Designing a minibinder against a DUF192 protein

The target is a DUF192 domain-containing protein from a Deltaproteobacteria bacterium. Its site consists mostly of loops, including Met70 to Tyr79 and Glu110 to Arg114, beside a helix bearing Trp47 and Glu51.

Target sequence: MAACSNTGAKREDGDPMPPKPTTSGAKVYLSTPRGEVAVEVEIVDTWPKIEKGLMHREHLAPDAGMLFKMGFESDHAFYMRNTLIPLDMIFIRKDLTVAGVVENAEPKTEKLRRVNLPSYYVLEVNGGYTRSHGVNAGARVRFEGIQP

The starting binder, a helical protein of 93 residues: DDDIWRILMIIHALSYAAKQLKEYLDEGDFEEAEEKIEELKSIEGIEEFIEEVDEILEEYEDEIEELSEEDEEFKNLIENAKYLLEKLKEALQ

Predicted starting complex, target first:
Amino acid sequence: MAACSNTGAKREDGDPMPPKPTTSGAKVYLSTPRGEVAVEVEIVDTWPKIEKGLMHREHLAPDAGMLFKMGFESDHAFYMRNTLIPLDMIFIRKDLTVAGVVENAEPKTEKLRRVNLPSYYVLEVNGGYTRSHGVNAGARVRFEGIQP
Amino acid sequence: DDDIWRILMIIHALSYAAKQLKEYLDEGDFEEAEEKIEELKSIEGIEEFIEEVDEILEEYEDEIEELSEEDEEFKNLIENAKYLLEKLKEALQ
Repeated sequence: MAACSNTGAKREDGDPMPPKPTTSGAKVYLSTPRGEVAVEVEIVDTWPKIEKGLMHREHLAPDAGMLFKMGFESDHAFYMRNTLIPLDMIFIRKDLTVAGVVENAEPKTEKLRRVNLPSYYVLEVNGGYTRSHGVNAGARVRFEGIQP
Repeated sequence: DDDIWRILMIIHALSYAAKQLKEYLDEGDFEEAEEKIEELKSIEGIEEFIEEVDEILEEYEDEIEELSEEDEEFKNLIENAKYLLEKLKEALQ
């Protein structure tokens, strides 16, 4: 036994990575009156994954989110079916500006949430995130490690 | 049920895109119409998506018909979504 090898597995691993290359380091930056904030994102870009979203998740790290690449610009609408934590939904235009925000969507509700404006992406973060960071319609968005 | 909500989410997105396409065509903005169709065709998994939507529309045909008789806005959403699906199938052959 090498003493170092016995210690190599002590650190907790985060959630299992999906087999798809969710690029560690994929980030969405949002402009706010107090500067730019960063959200570390899982990307979903197929319809089955979009439908599932953050369902069944019991926790989402404070600066983590899920970026939905919808693939076309439209008046997208989301529900909270089987979603266990409150979420803010940030609807983002193709030109990378925030079209609007739905704040604090209530868990396990099926009411469709939308901003009635075209969007190409949706970013879901913990409920209250947008109010606490000052993320509003018109905010500029920048991607890191994400193909548009 | 829960399946109705899946239909509504999809139908809203498709209906909006359909209205955009119709507006481009009505105004003679044919380059914009073509760009919209190309955008939609380039979605990864678009053929599987179309198949899924067709299956949902067929599976819930009776419920959709009932809602369409009671709600003109819903009826228009369904008609627009079907219009777009037909245009996409035509473009994909």

All structures and outcomes here are computed, with none measured in an assay. Each variant is built on and compared with the reference, the best design so far.

1. What does M9L+A17I do in the binder's first helix? Result: It is predicted to weaken binding. In the reference, Met9 lies against target Glu51 and Phe78, and Ala17 against Phe72. The variant cannot be placed reliably, perhaps because branched side chains fit these spots poorly.

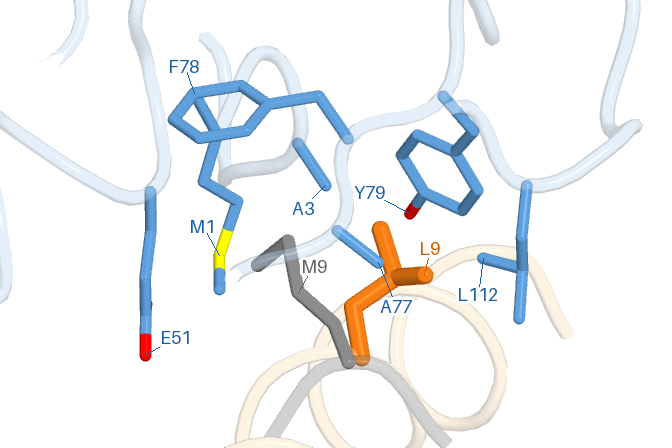
M9L near target Glu51, Phe78 and Tyr79, with the old side chain gray, the new one orange and target residues blue. Throughout, dashed lines are the polar contacts of just the one model drawn; the text goes by what most predictions agree on, which may be fewer bonds.

2. How does W5N+L40Y, in the first and second helices, fare? Result: It ranks lower. Trp5 normally rests on target Tyr79, and Leu40 on Phe72. The new pose is uncertain, but asparagine offers less packing surface and tyrosine may crowd its site.

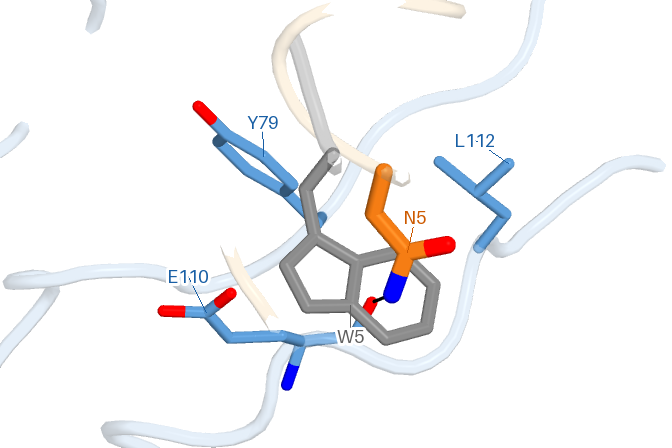
W5N near target Tyr79, Glu110 and Leu112.

3. What about Q20F+E52S, in the first and third helices? Result: The predicted effect is negative. Gln20 only grazes target Glu73, and serine removes a negative charge near target Glu51. These contacts do not explain the loss, and no dependable pose emerges.

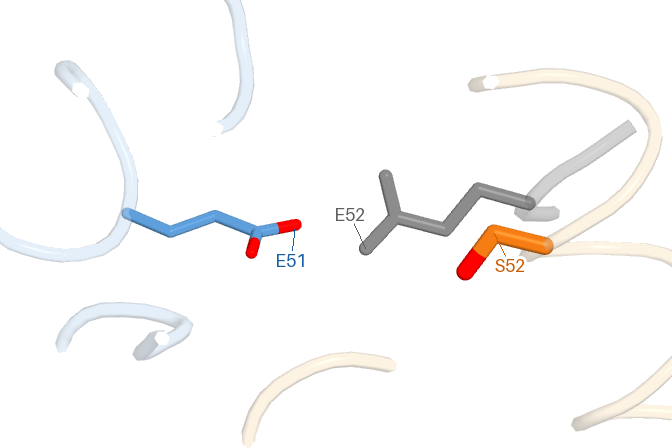
E52S near target Glu51.

4. How does A13S+E52D, in the same helices, compare? Result: It is expected to be a stronger binder and becomes the reference. Ser13 keeps alanine's contacts with target Phe72 and Ser74 and adds a hydrogen bond to His76. The shorter Asp52 no longer sits close to the like charge of target Glu51. Either could help.

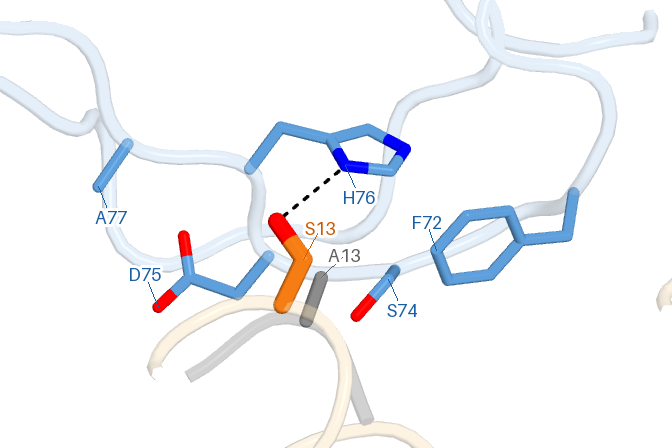
A13S near target Phe72, Ser74 and His76.

5. What follows from Y16I+E39R, in the first and second helices? Result: It ranks far lower, with no reliable pose. Tyr16 had covered target Ser74 and Asp75, while Glu39 touched Phe72 and hydrogen-bonded to the Glu73 backbone. Losing the ring or reversing the charge could upset this grip.

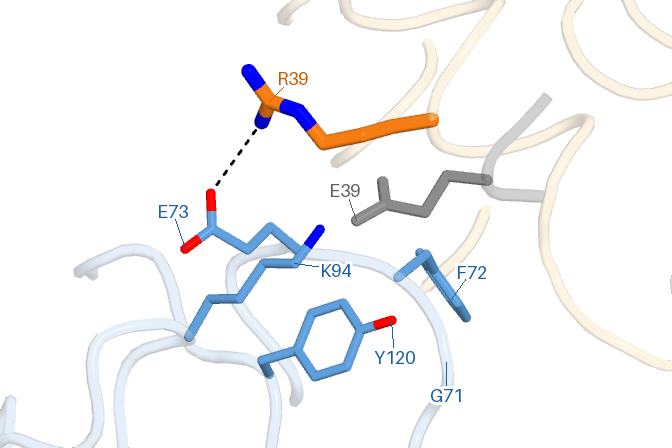
E39R near target Phe72, Glu73 and Lys94.

6. And I7L+I43V, in the first helix and the loop after the second? Result: It is predicted to stabilize the complex, and both changes carry forward. Leu7 gives up a marginal touch on target Glu51, while Val43 meets Gly71 and Phe72 as isoleucine did. Some contacts elsewhere disappear, leaving the gain unexplained.

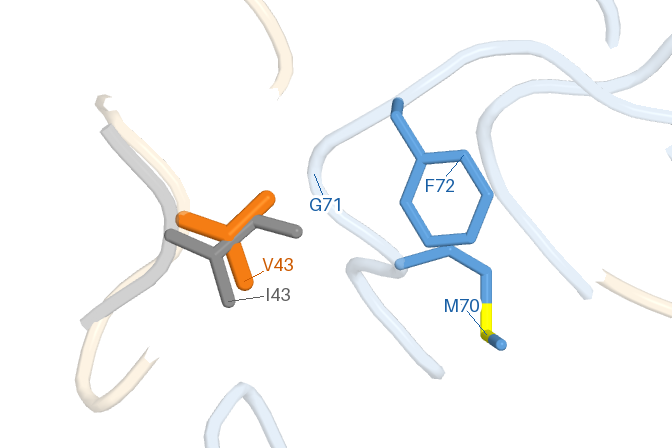
I43V near target Met70, Gly71 and Phe72.

7. What does A17D+L40M do in the first two helices? Result: It is expected to be a much weaker binder. Both original residues lean on target Phe72, and Ala17 also makes a backbone hydrogen bond with Ser74. The variant's placement is unclear, though burying a charge against an aromatic ring is usually costly.

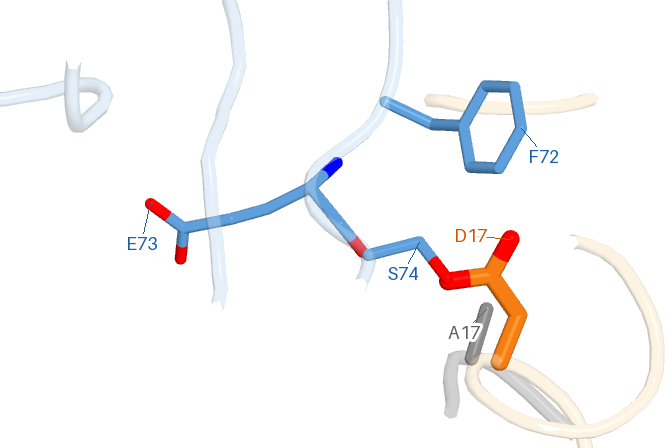
A17D, laid onto the earlier design's pose, near target Phe72, Glu73 and Ser74.

8. What if that second-helix change is paired with a loop change, as L40M+V43S? Result: The variant ranks lower. Met40 still reaches target Phe72, but Ser43 touches only Gly71. A small polar residue probably leaves the ring less well covered.

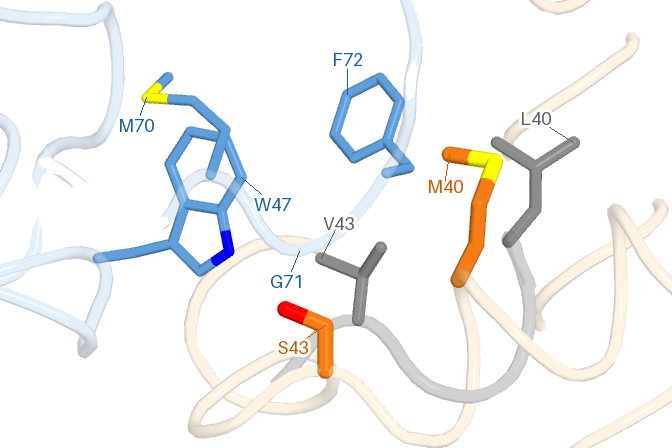
L40M+V43S near target Trp47, Gly71 and Phe72.

9. How does D2L+R6K+L8V+I10L, at the binder's N-terminal end, fare? Result: It is predicted to destabilize the complex. Leu2 loses aspartate's salt bridge to target Arg81, although binder Asp3 takes up that partner. Lys6 keeps the bridge to target Glu51, Val8 packs against Leu112, and Leu10 stays on Trp47. No single cause stands out.

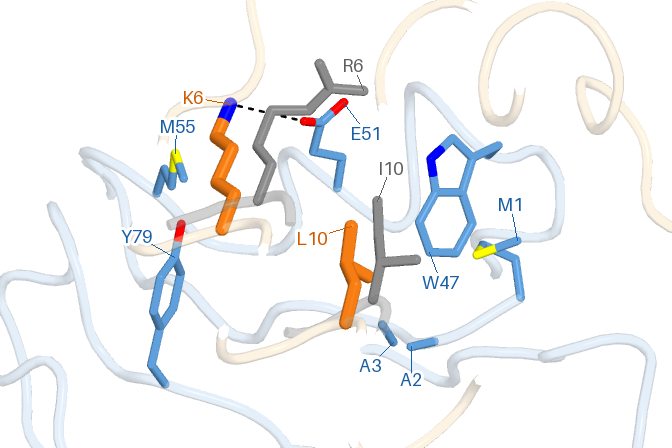
R6K+I10L near target Trp47, Glu51 and Tyr79.

10. What about H12F+V43I+E44G+A81V, spanning the first helix, the loop and the fourth helix? Result: It is predicted to strengthen binding and becomes the reference. Phe12 spreads over target Leu112 and Arg114, where histidine met only Leu112. Gly44 removes a charge near target Asp45 and forms a backbone-to-backbone hydrogen bond with Trp47. The restored Ile43 touches target Phe72, while Val81 makes no lasting contact. Positions 12 and 44 are plausible contributors, but neither is tested alone.

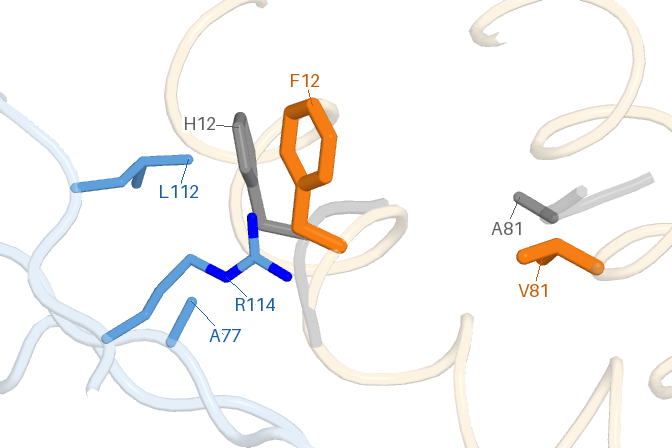
H12F+A81V, with target Ala77, Leu112 and Arg114.

11. How does S13Y+Y16S+E39S, in the first two helices, compare? Result: The predicted effect is strongly negative, and the pose is unresolved. In the reference, Ser13 hydrogen-bonds to target Ser74 and the Ala77 backbone, Tyr16 covers Glu73 to Asp75 and Pro118, and Glu39 pairs with Lys94. Tyrosine may be too bulky at 13, while the serines give up a ring and a charge.

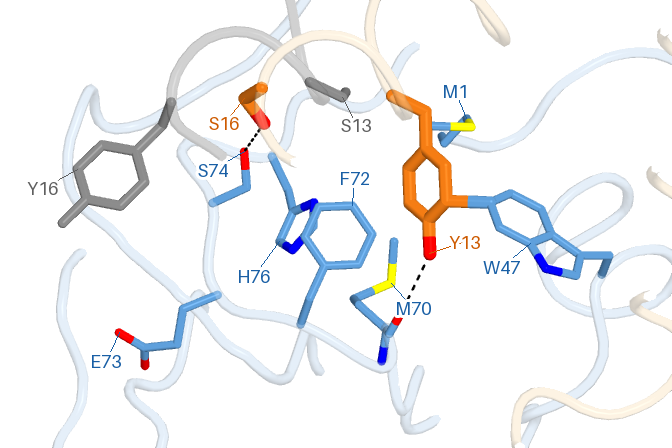
S13Y+Y16S near target Phe72, Glu73, Ser74 and His76.

12. What follows from W5Y+G44D, in the first helix and the loop? Result: It ranks far lower. Tyr5 retains contact with target Tyr79 and Glu110, and Asp44 keeps the backbone bond to Trp47 while adding contact with Thr46. So little is lost that the cause is unclear. The smaller ring may matter, as may an acid returning near target Asp45.

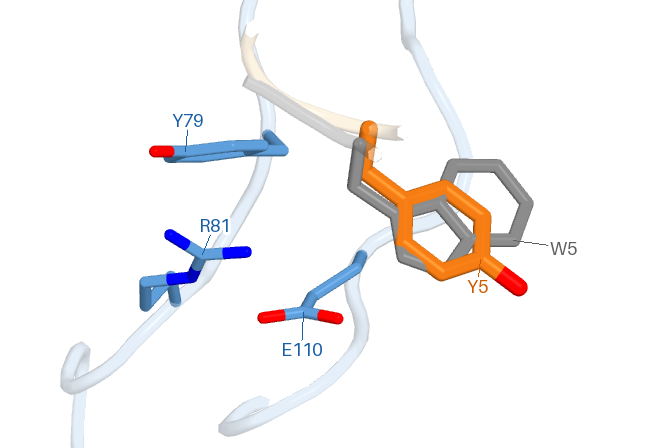
W5Y near target Tyr79, Arg81 and Glu110.

13. And K36L+F49W+N76E, in the second, third and fourth helices? Result: The predicted effect is positive, so this becomes the reference. Trp49 presents a larger ring to target Trp47 than phenylalanine did. Leu36 merely brushes target Phe72, and Glu76 has no stable partner. Binder Ser15 and Tyr16 also gain hydrogen bonds to target Asp75, so the benefit may be partly indirect.

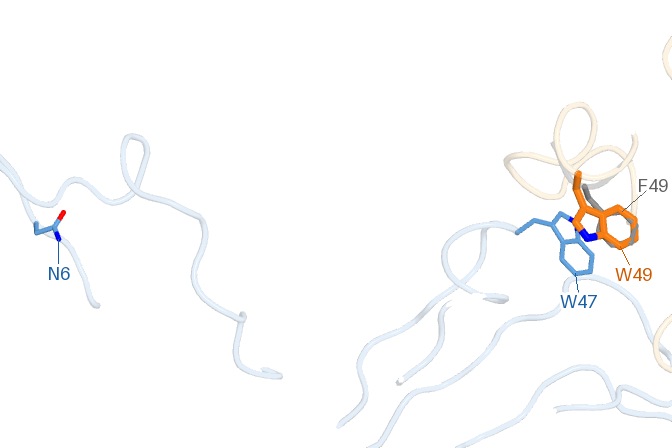
F49W near target Asn6 and Trp47.

14. What does D3Y+E39R do in the first two helices? Result: It is predicted to weaken binding greatly. Position 3 hardly meets target Arg81 with either side chain. Arg39 gains a hydrogen bond to target Tyr120 but replaces the salt bridge to Lys94 with neighboring positive charges. That repulsion is a likely cause and fits variant 5.

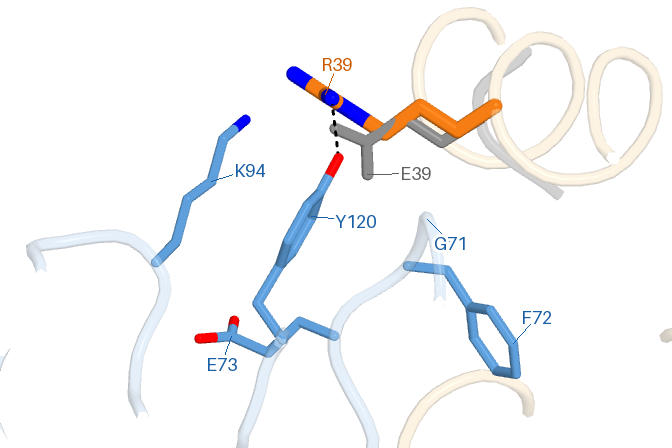
E39R near target Phe72, Lys94 and Tyr120.

15. How does S13A+G44D+G45D+W49F, in the first helix, the loop and the third helix, fare? Result: It is expected to be a far weaker binder, and no trustworthy pose is found. Alanine lacks the hydroxyl that Ser13 can offer the target's Ala77 backbone. The other positions all border target Trp47, where the ring shrinks and two acids arrive beside an already acidic surface.

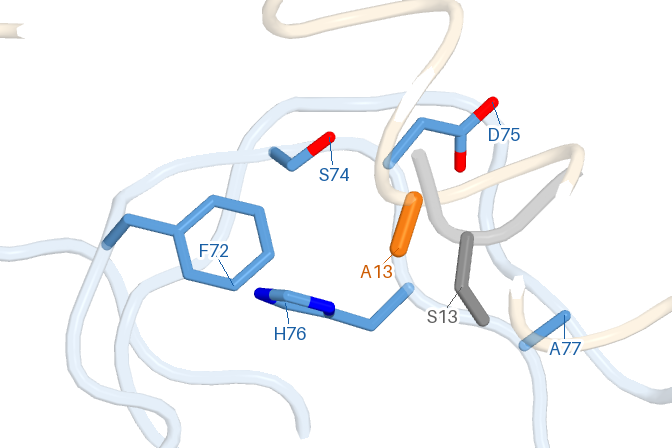
S13A near target Ser74, His76 and Ala77.

16. What about M9I+I43V, in the first helix and the loop? Result: It ranks lower. Ile9 keeps methionine's contacts with target Ala77, Phe78, Tyr79 and Leu112. Val43 retains target Gly71 but loses Trp47 and Phe72. Since valine reached Phe72 in variant 6, its fit seems to depend on its surroundings.

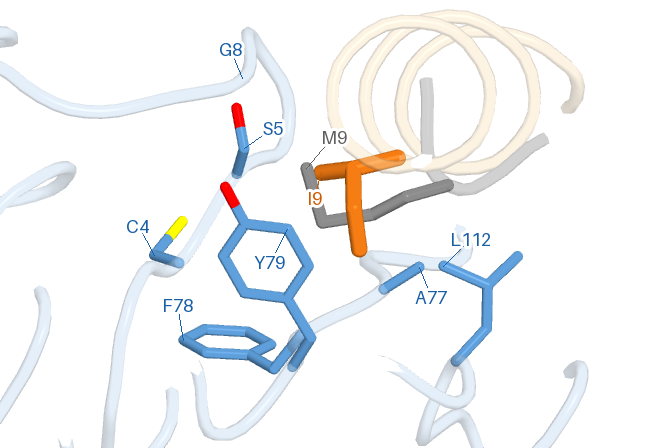
M9I near target Ala77, Phe78, Tyr79 and Leu112.

The best design is variant 13, which ranks far above the start and has a confidently predicted interface. It carries I7L+H12F+A13S+K36L+E44G+F49W+E52D+N76E+A81V.

Final sequence: DDDIWRLLMIIFSLSYAAKQLKEYLDEGDFEEAEELIEELKSIGGIEEWIEDVDEILEEYEDEIEELSEEDEEFKELIENVKYLLEKLKEALQ

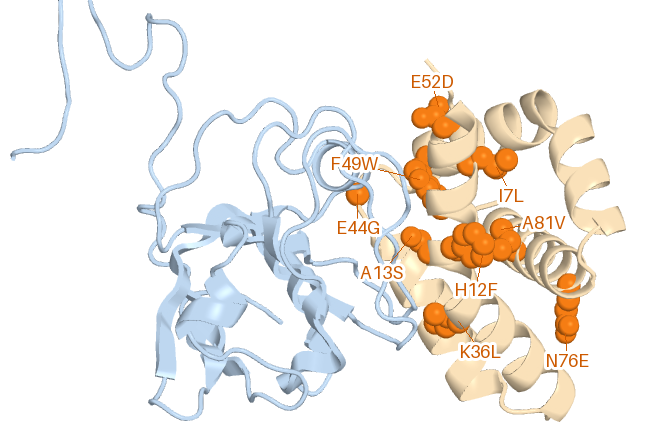
The final complex, with the target pale blue, the binder pale orange and side chains that differ from the start as orange spheres.

What does this target want? Because changes always come in groups, each preference is an inference. Along the binder's first helix, the predictions favor Trp5 and flexible Met9 against target Tyr79 and Leu112, and aromatic Phe12 against Leu112 and Arg114. They also favor small, hydrogen-bonding Ser13 and the ring of Tyr16 along target Glu73 to Ala77.

Around target Phe72, the favored binder residues are small Ala17, Leu40 and a branched hydrophobic residue at 43, isoleucine in the final setting. Target Trp47 appears to suit Gly44 and a large ring at 49. Opposite charges complete the modelled interface, with binder Arg6 facing target Glu51 and binder Glu39 facing target Lys94.

The predictions argue against a positive charge at binder position 39, acids at 17 or 44, bulk at 13 or 17, and shrinking the rings at 5 or 16.